# Reading a Binding Surface: A Nanobody on a DUF2187 Family Protein

## The surface the binder covers

The target is a DUF2187 family protein from Lactobacillales, and the sequence shown may be one domain of it. The binder is a nanobody, a single antibody domain that reaches its target mainly through three loops, CDR1, CDR2 and CDR3.

The covered surface mixes greasy and charged features. Ile14, Ile44, Ala45, Ile52 and Leu53 offer a hydrophobic patch, with Phe11 and Pro10 off to one side. Glu4, Glu47 and Glu51 add negative charge, and Val46 lies in a loop whose backbone is open to hydrogen bonding. A good partner has to satisfy both the grease and the charge.

Every structure and every change in binding described here is a computed prediction, not a laboratory result. Residues are numbered sequentially along each chain as shown.

Target sequence: MKIEFITQTPFGTIISLDDFAPDSKVIGAYITVDGKTLHQIKGIAVELRTEILVNKTDKLIEGQEVKFLQVA

Starting binder sequence: QVQLQESGGGLVQPGGSLRLSCTASESISSVLVIGWYRQISGKERELVARIFPGFELIDYSDSVKGRFTITRDNTKNTVYLQMNSLKRGDTAVYYCNALFRHGKTRYDIWGQGTQVTVSS

In the starting binder, CDR2 supplies most of the hydrophobic contact, led by Phe55, while CDR3 brings positive charge. This binder is the first running best, against which the first design is compared.

## CDR1 and the tip of CDR3

The first design combines Val33 to Ile, in CDR1, with His102 to Arg, in CDR3. Neither original residue has a steady contact with the target. It is this pair of substitutions that is being evaluated, and the resulting binder is predicted to be a tighter binder of the target than the running best. Ile33 now grazes the target's Thr7, while Arg102 still has no steady contact. The extra bulk of isoleucine may help a little, but the contacts do not really explain the predicted gain. Both substitutions are carried forward.

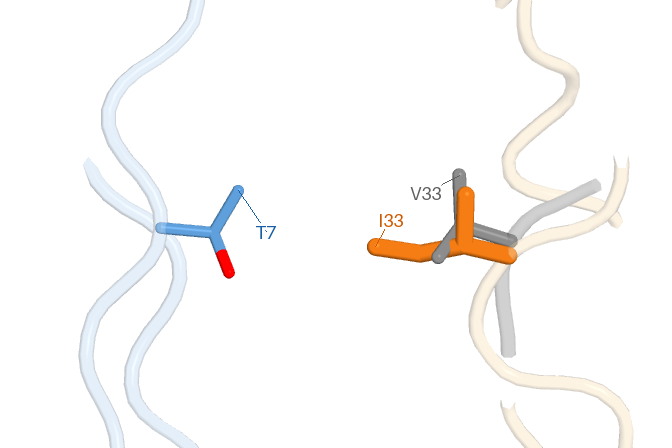
The substitution Val33 to Ile beside the target's Thr7, with the old side chain in gray, the new one in orange and the target residue in blue. Throughout, dashed lines are the polar contacts of just the one model drawn; the text counts only contacts that most of the models share.

The next design pairs Phe55 to Tyr, in CDR2, with Arg101 to Glu, in CDR3. Phe55 lies against the target's Ile14, Ile44, Ala45, Glu51, Ile52 and Leu53. Arg101 forms salt bridges with Glu4 and Glu51, hydrogen-bonds to Thr50 and to the backbone of Leu17, and rests against Leu48 and Thr50. For this double variant, we'd expect binding to be far weaker than the running best's. Neither new side chain is placed reliably by the model, so its contacts cannot be read. A likely factor is charge: a glutamate at 101 would face target glutamates that the arginine had paired with. The running best is unchanged.

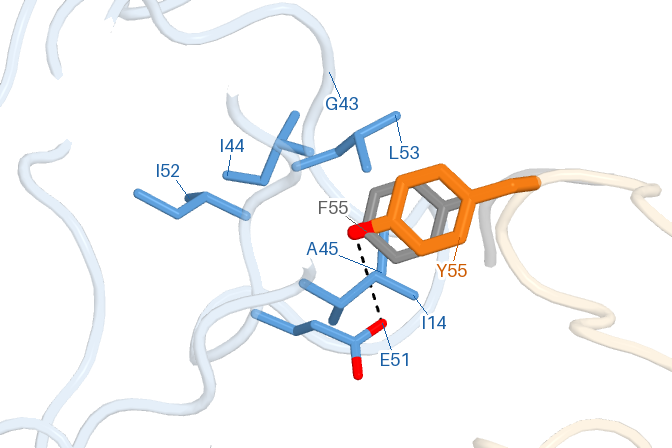
The substitution Phe55 to Tyr, shown with the target's Ile14, Gly43, Ile44, Ala45, Glu51, Ile52 and Leu53.

Two CDR3 neighbors change together in this design: Gly103 to Asn and Lys104 to His. Gly103 has no steady contact, whereas Lys104 forms a salt bridge with the target's Asp19 and leans on Phe20. Together, the two substitutions may render the binder, relative to the running best, more potent at binding the target, according to the prediction. His104 gives up the old partners, hydrogen-bonds to Glu4 and packs against Glu4 and Asp18; Asn103 stays free of steady contact. Elsewhere, Arg101 gains contact with Phe5 and Ser16 but leaves Leu48, Arg50 loses its hydrogen bond to the backbone of Gln8, and Phe52 moves off Thr7. With gains and losses this mixed, the new polar contact at Glu4 is only a possible reason. Both substitutions join the running best.

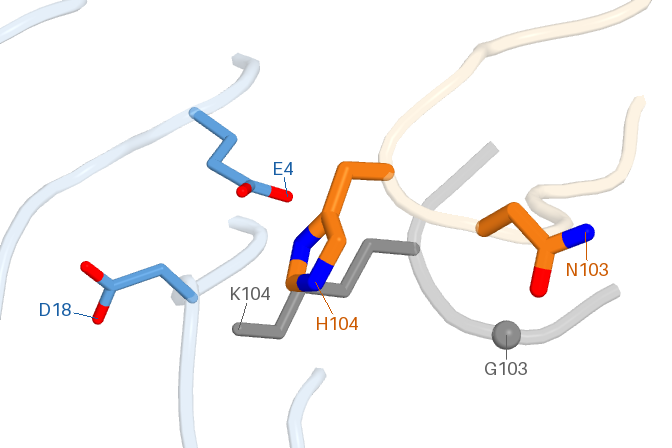
The substitutions Lys104 to His and Gly103 to Asn, shown with the target's Glu4 and Asp18.

## Where CDR1 meets CDR2

This design joins Leu32 to Asn, in CDR1, with Phe52 to Tyr, in CDR2. Leu32 packs against the target's Glu51, and Phe52 against Thr9 and Ile14. The binder bearing both substitutions is predicted to engage the target less tightly than the running best does. Asn32 replaces the leucine's packing with a hydrogen bond to Glu51, while Tyr52 keeps the contacts of the phenylalanine. The polar side chain at 32 may be a poorer fit, though the pair alone cannot settle which change matters. Neither is kept.

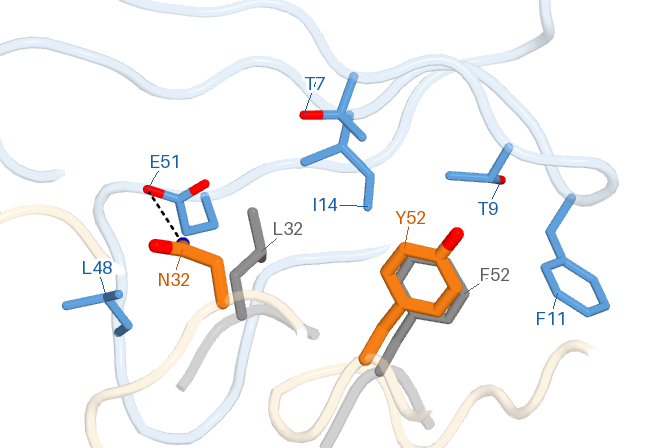
The substitutions Phe52 to Tyr and Leu32 to Asn, shown with the target's Thr7, Thr9, Phe11, Ile14, Leu48 and Glu51.

Phe52 to Tyr returns here, now beside Val31 to Leu in CDR1. Val31 only grazes the target's Leu48, and Phe52 again sits on Thr9 and Ile14. Binding-wise, this variant is improved, by the model's estimate. Leu31 touches Leu48 as lightly as valine did, while Tyr52 holds Thr9 and Ile14 and adds Phe11. That added contact between aromatic residues may contribute, though the share due to each substitution is unknown. The result also suggests that tyrosine at 52 was not the sole problem in the previous design. Leu31 and Tyr52 both enter the running best.

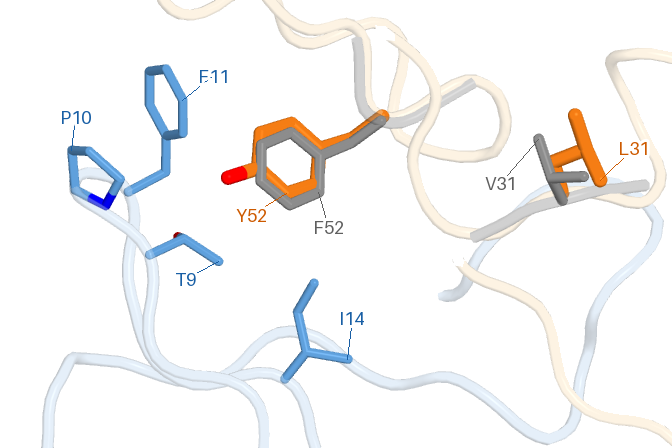
The substitutions Phe52 to Tyr and Val31 to Leu, shown with the target's Thr9, Pro10, Phe11 and Ile14.

## The CDR2 turn at Gly54

Here Gly54 to Pro, in CDR2, accompanies Thr105 to Ser, in CDR3. Gly54 makes a backbone-to-backbone hydrogen bond with the target's Val46, and Thr105 lightly touches Phe5. Per the model, the pair probably lowers affinity for the target. Pro54 packs against Ala45 and Leu48, but the bond to Val46 is gone; Ser105 keeps the light touch on Phe5. Proline restricts the backbone, which may be why that bond is lost. The running best keeps Gly54 and Thr105.

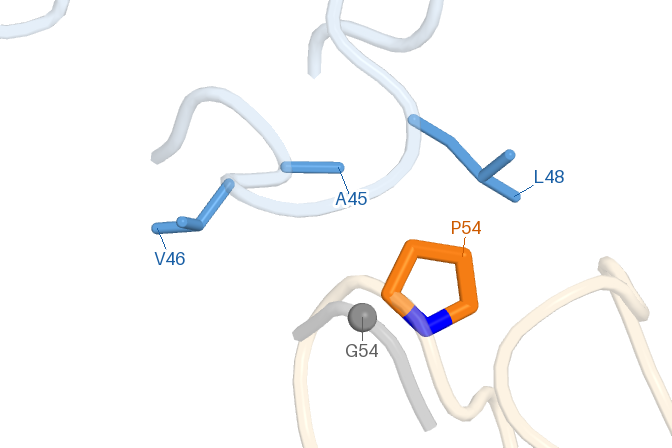
The substitution Gly54 to Pro, shown with the target's Ala45, Val46 and Leu48.

The same glycine changes again in this design, Gly54 to Gln, along with Asp59 to Ala, also in CDR2. Gly54 holds its backbone bond to Val46, and Asp59 packs against the target's Pro10 and Phe11. It is this combination that is being evaluated, and the resulting binder is predicted to be looser on the target than the running best. Yet Gln54 retains the bond to Val46, packs against Ala45 and Leu48, and hydrogen-bonds to the backbone of Glu47 and Leu48. Ala59 keeps Phe11 but loses Pro10, and Arg106 gains a salt bridge with Glu62. The longer contact list does not explain the weaker prediction. The running best stands.

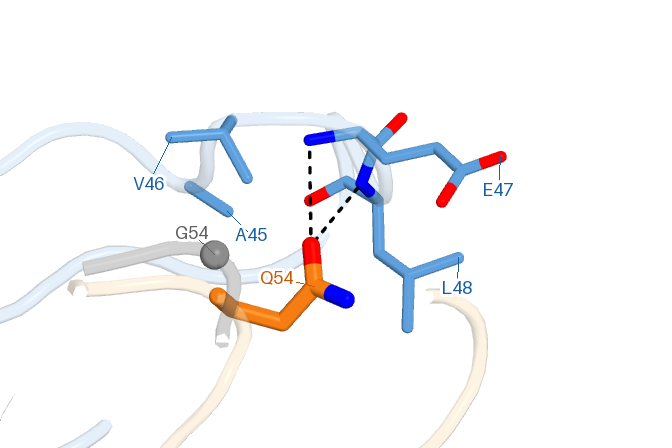
The substitution Gly54 to Gln, shown with the target's Ala45, Val46, Glu47 and Leu48.

## Leu32, Arg101 and Tyr52

Leu32 to Gly, in CDR1, is combined with Arg101 to Leu, in CDR3. Leu32 now packs against both Ile14 and Glu51 of the target. Arg101 bridges Glu4 and Glu51, hydrogen-bonds to Thr50 and the backbone of Leu17, and packs against Phe5 and Ser16. For this variant, we'd expect binding to be much weaker than the running best's. Gly32 has no steady contact, Leu101 keeps only Phe5, and Arg106 loses a hydrogen bond to Thr7. An uncharged leucine cannot form the arginine's salt bridges, a probable part of the predicted loss. Neither substitution is adopted.

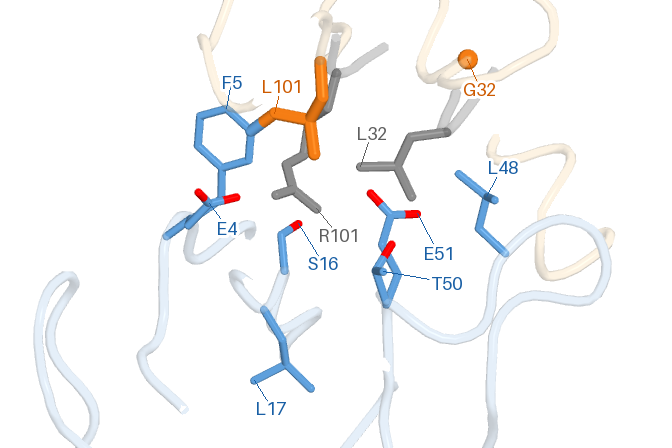
The substitutions Arg101 to Leu and Leu32 to Gly, shown with the target's Glu4, Phe5, Ser16, Leu17, Leu48, Thr50 and Glu51.

This design brings charge to two places, with Ser29 to Asp in CDR1 and Tyr52 to Arg in CDR2. Ser29 hydrogen-bonds to the target's Glu47, while Tyr52 packs against Thr9, Phe11 and Ile14. Together these substitutions may render the binder, relative to the running best, far less potent at binding the target, again as a prediction. The model gives no dependable placement for either new side chain. Aspartate near Glu47 would set like charges close together, one plausible reason among others. The running best is retained.

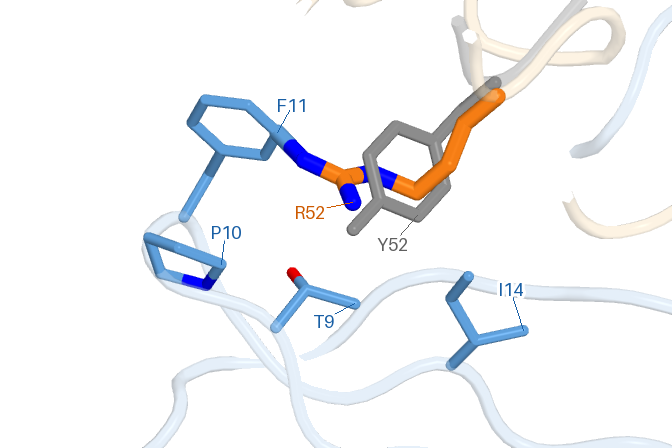
The substitution Tyr52 to Arg, shown with the target's Thr9, Pro10, Phe11 and Ile14.

## The hydrophobic face of CDR2

Both aromatic residues of CDR2 are replaced at once: Tyr52 to Val and Phe55 to Ile. Tyr52 covers the target's Thr9, Phe11 and Ile14, and Phe55 spreads over Ile14, Gly43, Ile44, Ala45, Glu51, Ile52 and Leu53. The binder bearing both substitutions is predicted to engage the target far less tightly than the running best does. Neither replacement has a trustworthy modelled position. Valine and isoleucine are hydrophobic but smaller and not aromatic, so they probably cover less of this surface. The running best keeps both rings.

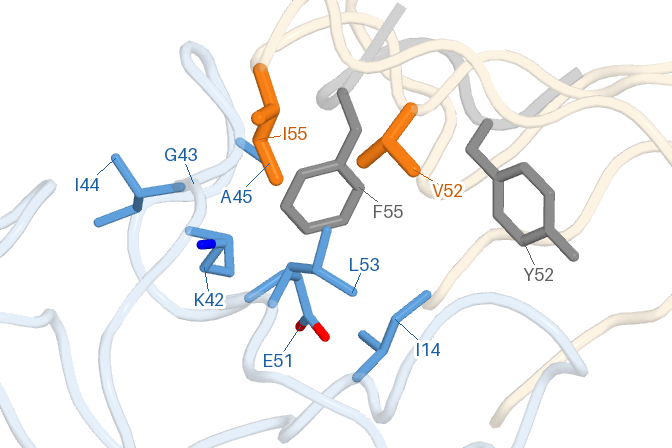
The substitutions Phe55 to Ile and Tyr52 to Val, shown with the target's Ile14, Lys42, Gly43, Ile44, Ala45, Glu51 and Leu53.

Leu32 to Gln, in CDR1, comes with Ile58 to Pro, in CDR2. Leu32 packs against the target's Ile14 and Glu51; Ile58 lightly touches Phe11. Binding-wise, this variant is severely impaired, according to the model. Gln32 hydrogen-bonds to Ser16 and Glu51 and still packs against Glu51, but no longer reaches Ile14, and Pro58 has no steady contact. Gly54 loses its bond to Val46 and Asp59 its contact with Phe11, though Ser29 now packs against Glu47. A rigid proline may disturb CDR2, but the pair does not isolate that effect. Neither substitution is carried forward.

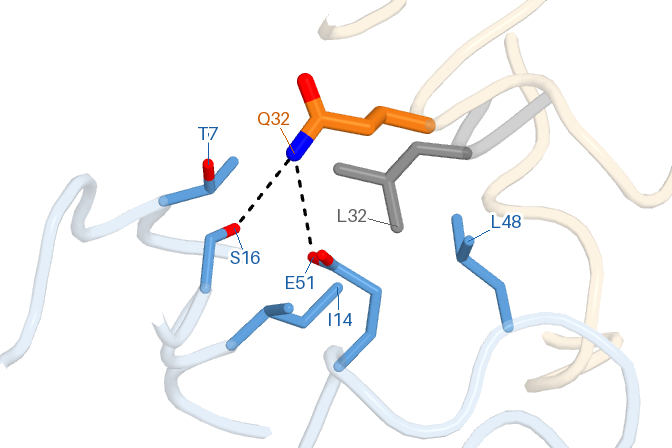
The substitution Leu32 to Gln, shown with the target's Thr7, Ile14, Ser16, Leu48 and Glu51.

In this design the CDR2 aromatics give way to other aromatics: Tyr52 to Phe and Phe55 to Trp. Tyr52 rests on the target's Thr9, Phe11 and Ile14, and Phe55 on the broad patch from Ile14 to Leu53. Per the model, the pair probably does not alter affinity for the target. Phe52 reproduces every contact of the tyrosine. Trp55 does the same for Phe55 and adds a hydrogen bond to the backbone of Gly43. Preserved aromatic character fits the level result, although the added bond brings no predicted gain. With no improvement, Tyr52 and Phe55 remain.

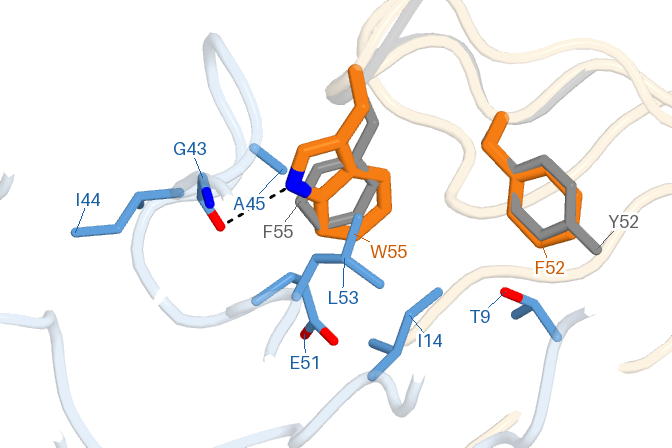
The substitutions Phe55 to Trp and Tyr52 to Phe, shown with the target's Thr9, Ile14, Gly43, Ile44, Ala45, Glu51 and Leu53.

## Around the Glu47 loop

Threonine enters twice, as Ser29 to Thr in CDR1 and Gly54 to Thr in CDR2. Ser29 hydrogen-bonds to the target's Glu47, and Gly54 bonds through its backbone to Val46. It is this double substitution that is being evaluated, and the resulting binder is predicted to be a far looser binder of the target than the running best. Thr29 merely brushes Glu47, and Thr54 packs against Ala45 and Leu48 without the bond to Val46. Losing two polar contacts in one region plausibly accounts for some of the predicted drop. Ser29 and Gly54 stay.

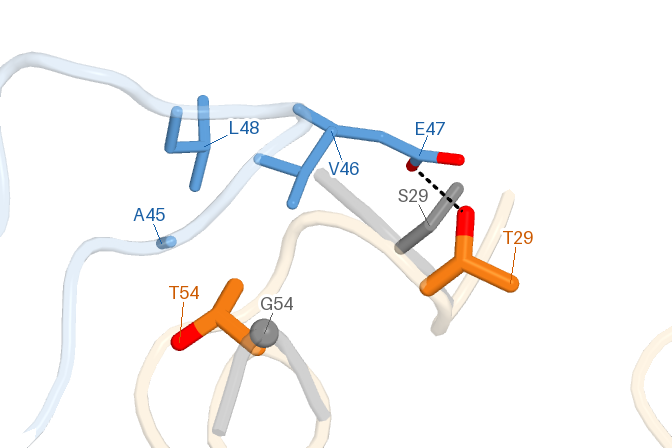
The substitutions Gly54 to Thr and Ser29 to Thr, shown with the target's Ala45, Val46, Glu47 and Leu48.

Leu31 to Met, in CDR1, and Gly54 to Leu, in CDR2, form this design. Leu31 makes slight contact with the target's Leu48, and Gly54 holds Val46 by its backbone. For this variant, we'd expect binding to be weaker than the running best's. Met31 has no steady contact. Leu54 packs against Ala45 and Glu51 but loses the bond to Val46, while Tyr52 gives up Ile14 and Phe55 gives up Gly43. The bulk of leucine may displace its neighbors, an inference the pair cannot prove. The running best remains in place.

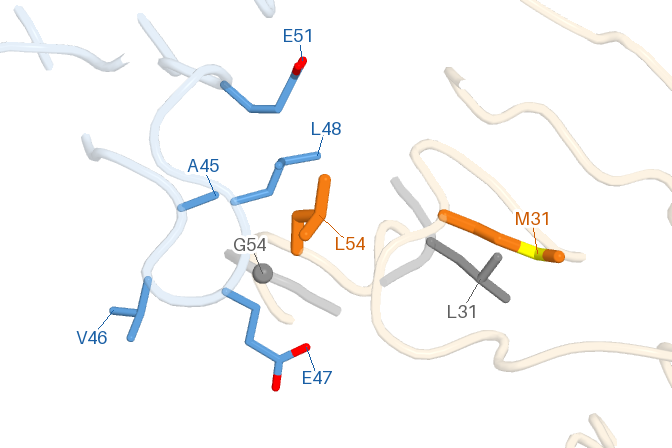
The substitutions Gly54 to Leu and Leu31 to Met, shown with the target's Ala45, Val46, Glu47, Leu48 and Glu51.

Two CDR1 residues change here, Ser29 to His and Leu32 to Ile. Ser29 hydrogen-bonds to the target's Glu47, and Leu32 packs against Ile14 and Glu51. Together they may render the binder, relative to the running best, less potent at binding the target, as modelled. His29 only skims Leu48, Ile32 keeps Glu51 but not Ile14, and Arg106 loses its hydrogen bond to Thr7. Isoleucine is as greasy as leucine but differently shaped, which may explain the lost contact with Ile14. Neither change is kept.

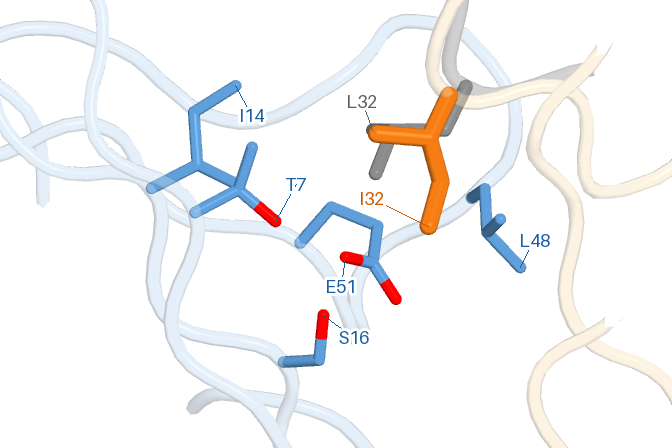
The substitution Leu32 to Ile, shown with the target's Thr7, Ile14, Ser16, Leu48 and Glu51.

Ser29 to His appears again, this time with Phe55 to Leu in CDR2. Ser29 bonds to the target's Glu47, and Phe55 covers Ile14, Gly43, Ile44, Ala45, Glu51, Ile52 and Leu53. The binder bearing both substitutions is predicted to engage the target much less tightly than the running best does. His29 keeps the hydrogen bond to Glu47 and packs against it as well. Leu55 holds Ile14, Ile44, Ala45 and Leu53 but loses Gly43, Glu51 and Ile52. The smaller, non-aromatic side chain is the likelier weakness, though the pairing leaves some doubt. The running best is again unchanged.

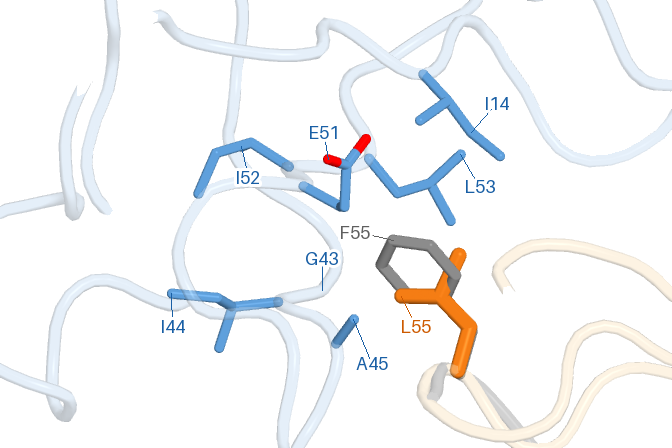
The substitution Phe55 to Leu, shown with the target's Ile14, Gly43, Ile44, Ala45, Glu51, Ile52 and Leu53.

## The whole interface

The overall best is the binder with Leu31, Ile33, Tyr52, Arg102, Asn103 and His104. It is predicted to bind far better than the starting binder, and its modelled interface carries moderate confidence.

Best binder sequence: QVQLQESGGGLVQPGGSLRLSCTASESISSLLIIGWYRQISGKERELVARIYPGFELIDYSDSVKGRFTITRDNTKNTVYLQMNSLKRGDTAVYYCNALFRRNHTRYDIWGQGTQVTVSS

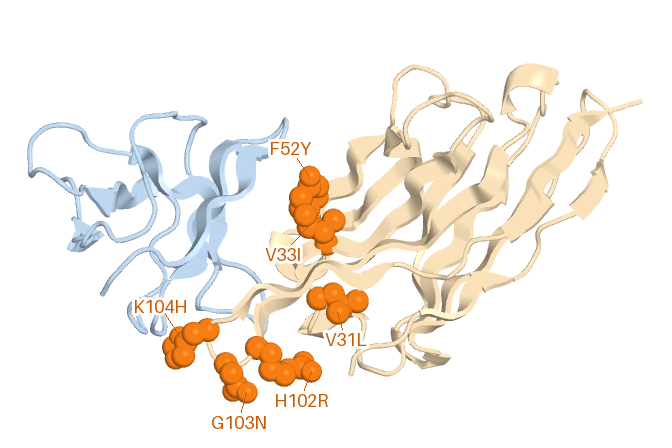
The whole complex, with the target in pale blue, the binder in pale orange and the side chains that differ from the starting binder as orange spheres.

## What this target wants from a binder

The predictions favor a broad aromatic side chain at 55, over the patch from Ile14 to Leu53. Phenylalanine and tryptophan look equivalent there, isoleucine and leucine fare badly in their pairs, and tyrosine remains unresolved because it was tried only beside Arg101 to Glu. Position 52 also favors an aromatic ring, against Thr9, Phe11 and Ile14; valine and arginine both appear in designs predicted to be much weaker.

At 101, arginine suits the negative charge of Glu4 and Glu51, and both glutamate and leucine accompany large predicted losses. His104 adds a polar contact at Glu4. Leucine is favored at 32, where asparagine, glycine, glutamine and isoleucine all belong to designs with weaker predictions. Serine is favored at 29, near Glu47, over aspartate, threonine and histidine.

Gly54 is best left alone: proline, glutamine, threonine and leucine all come with weaker predicted binding, even when new contacts form. Every one of these substitutions was made alongside another, so the lessons are tendencies, not isolated effects. The broad advice the predictions favor is to keep large rings on the hydrophobic patch and positive charge near Glu4 and Glu51, to avoid adding negative charge there, and not to assume that extra contacts mean a better predicted result.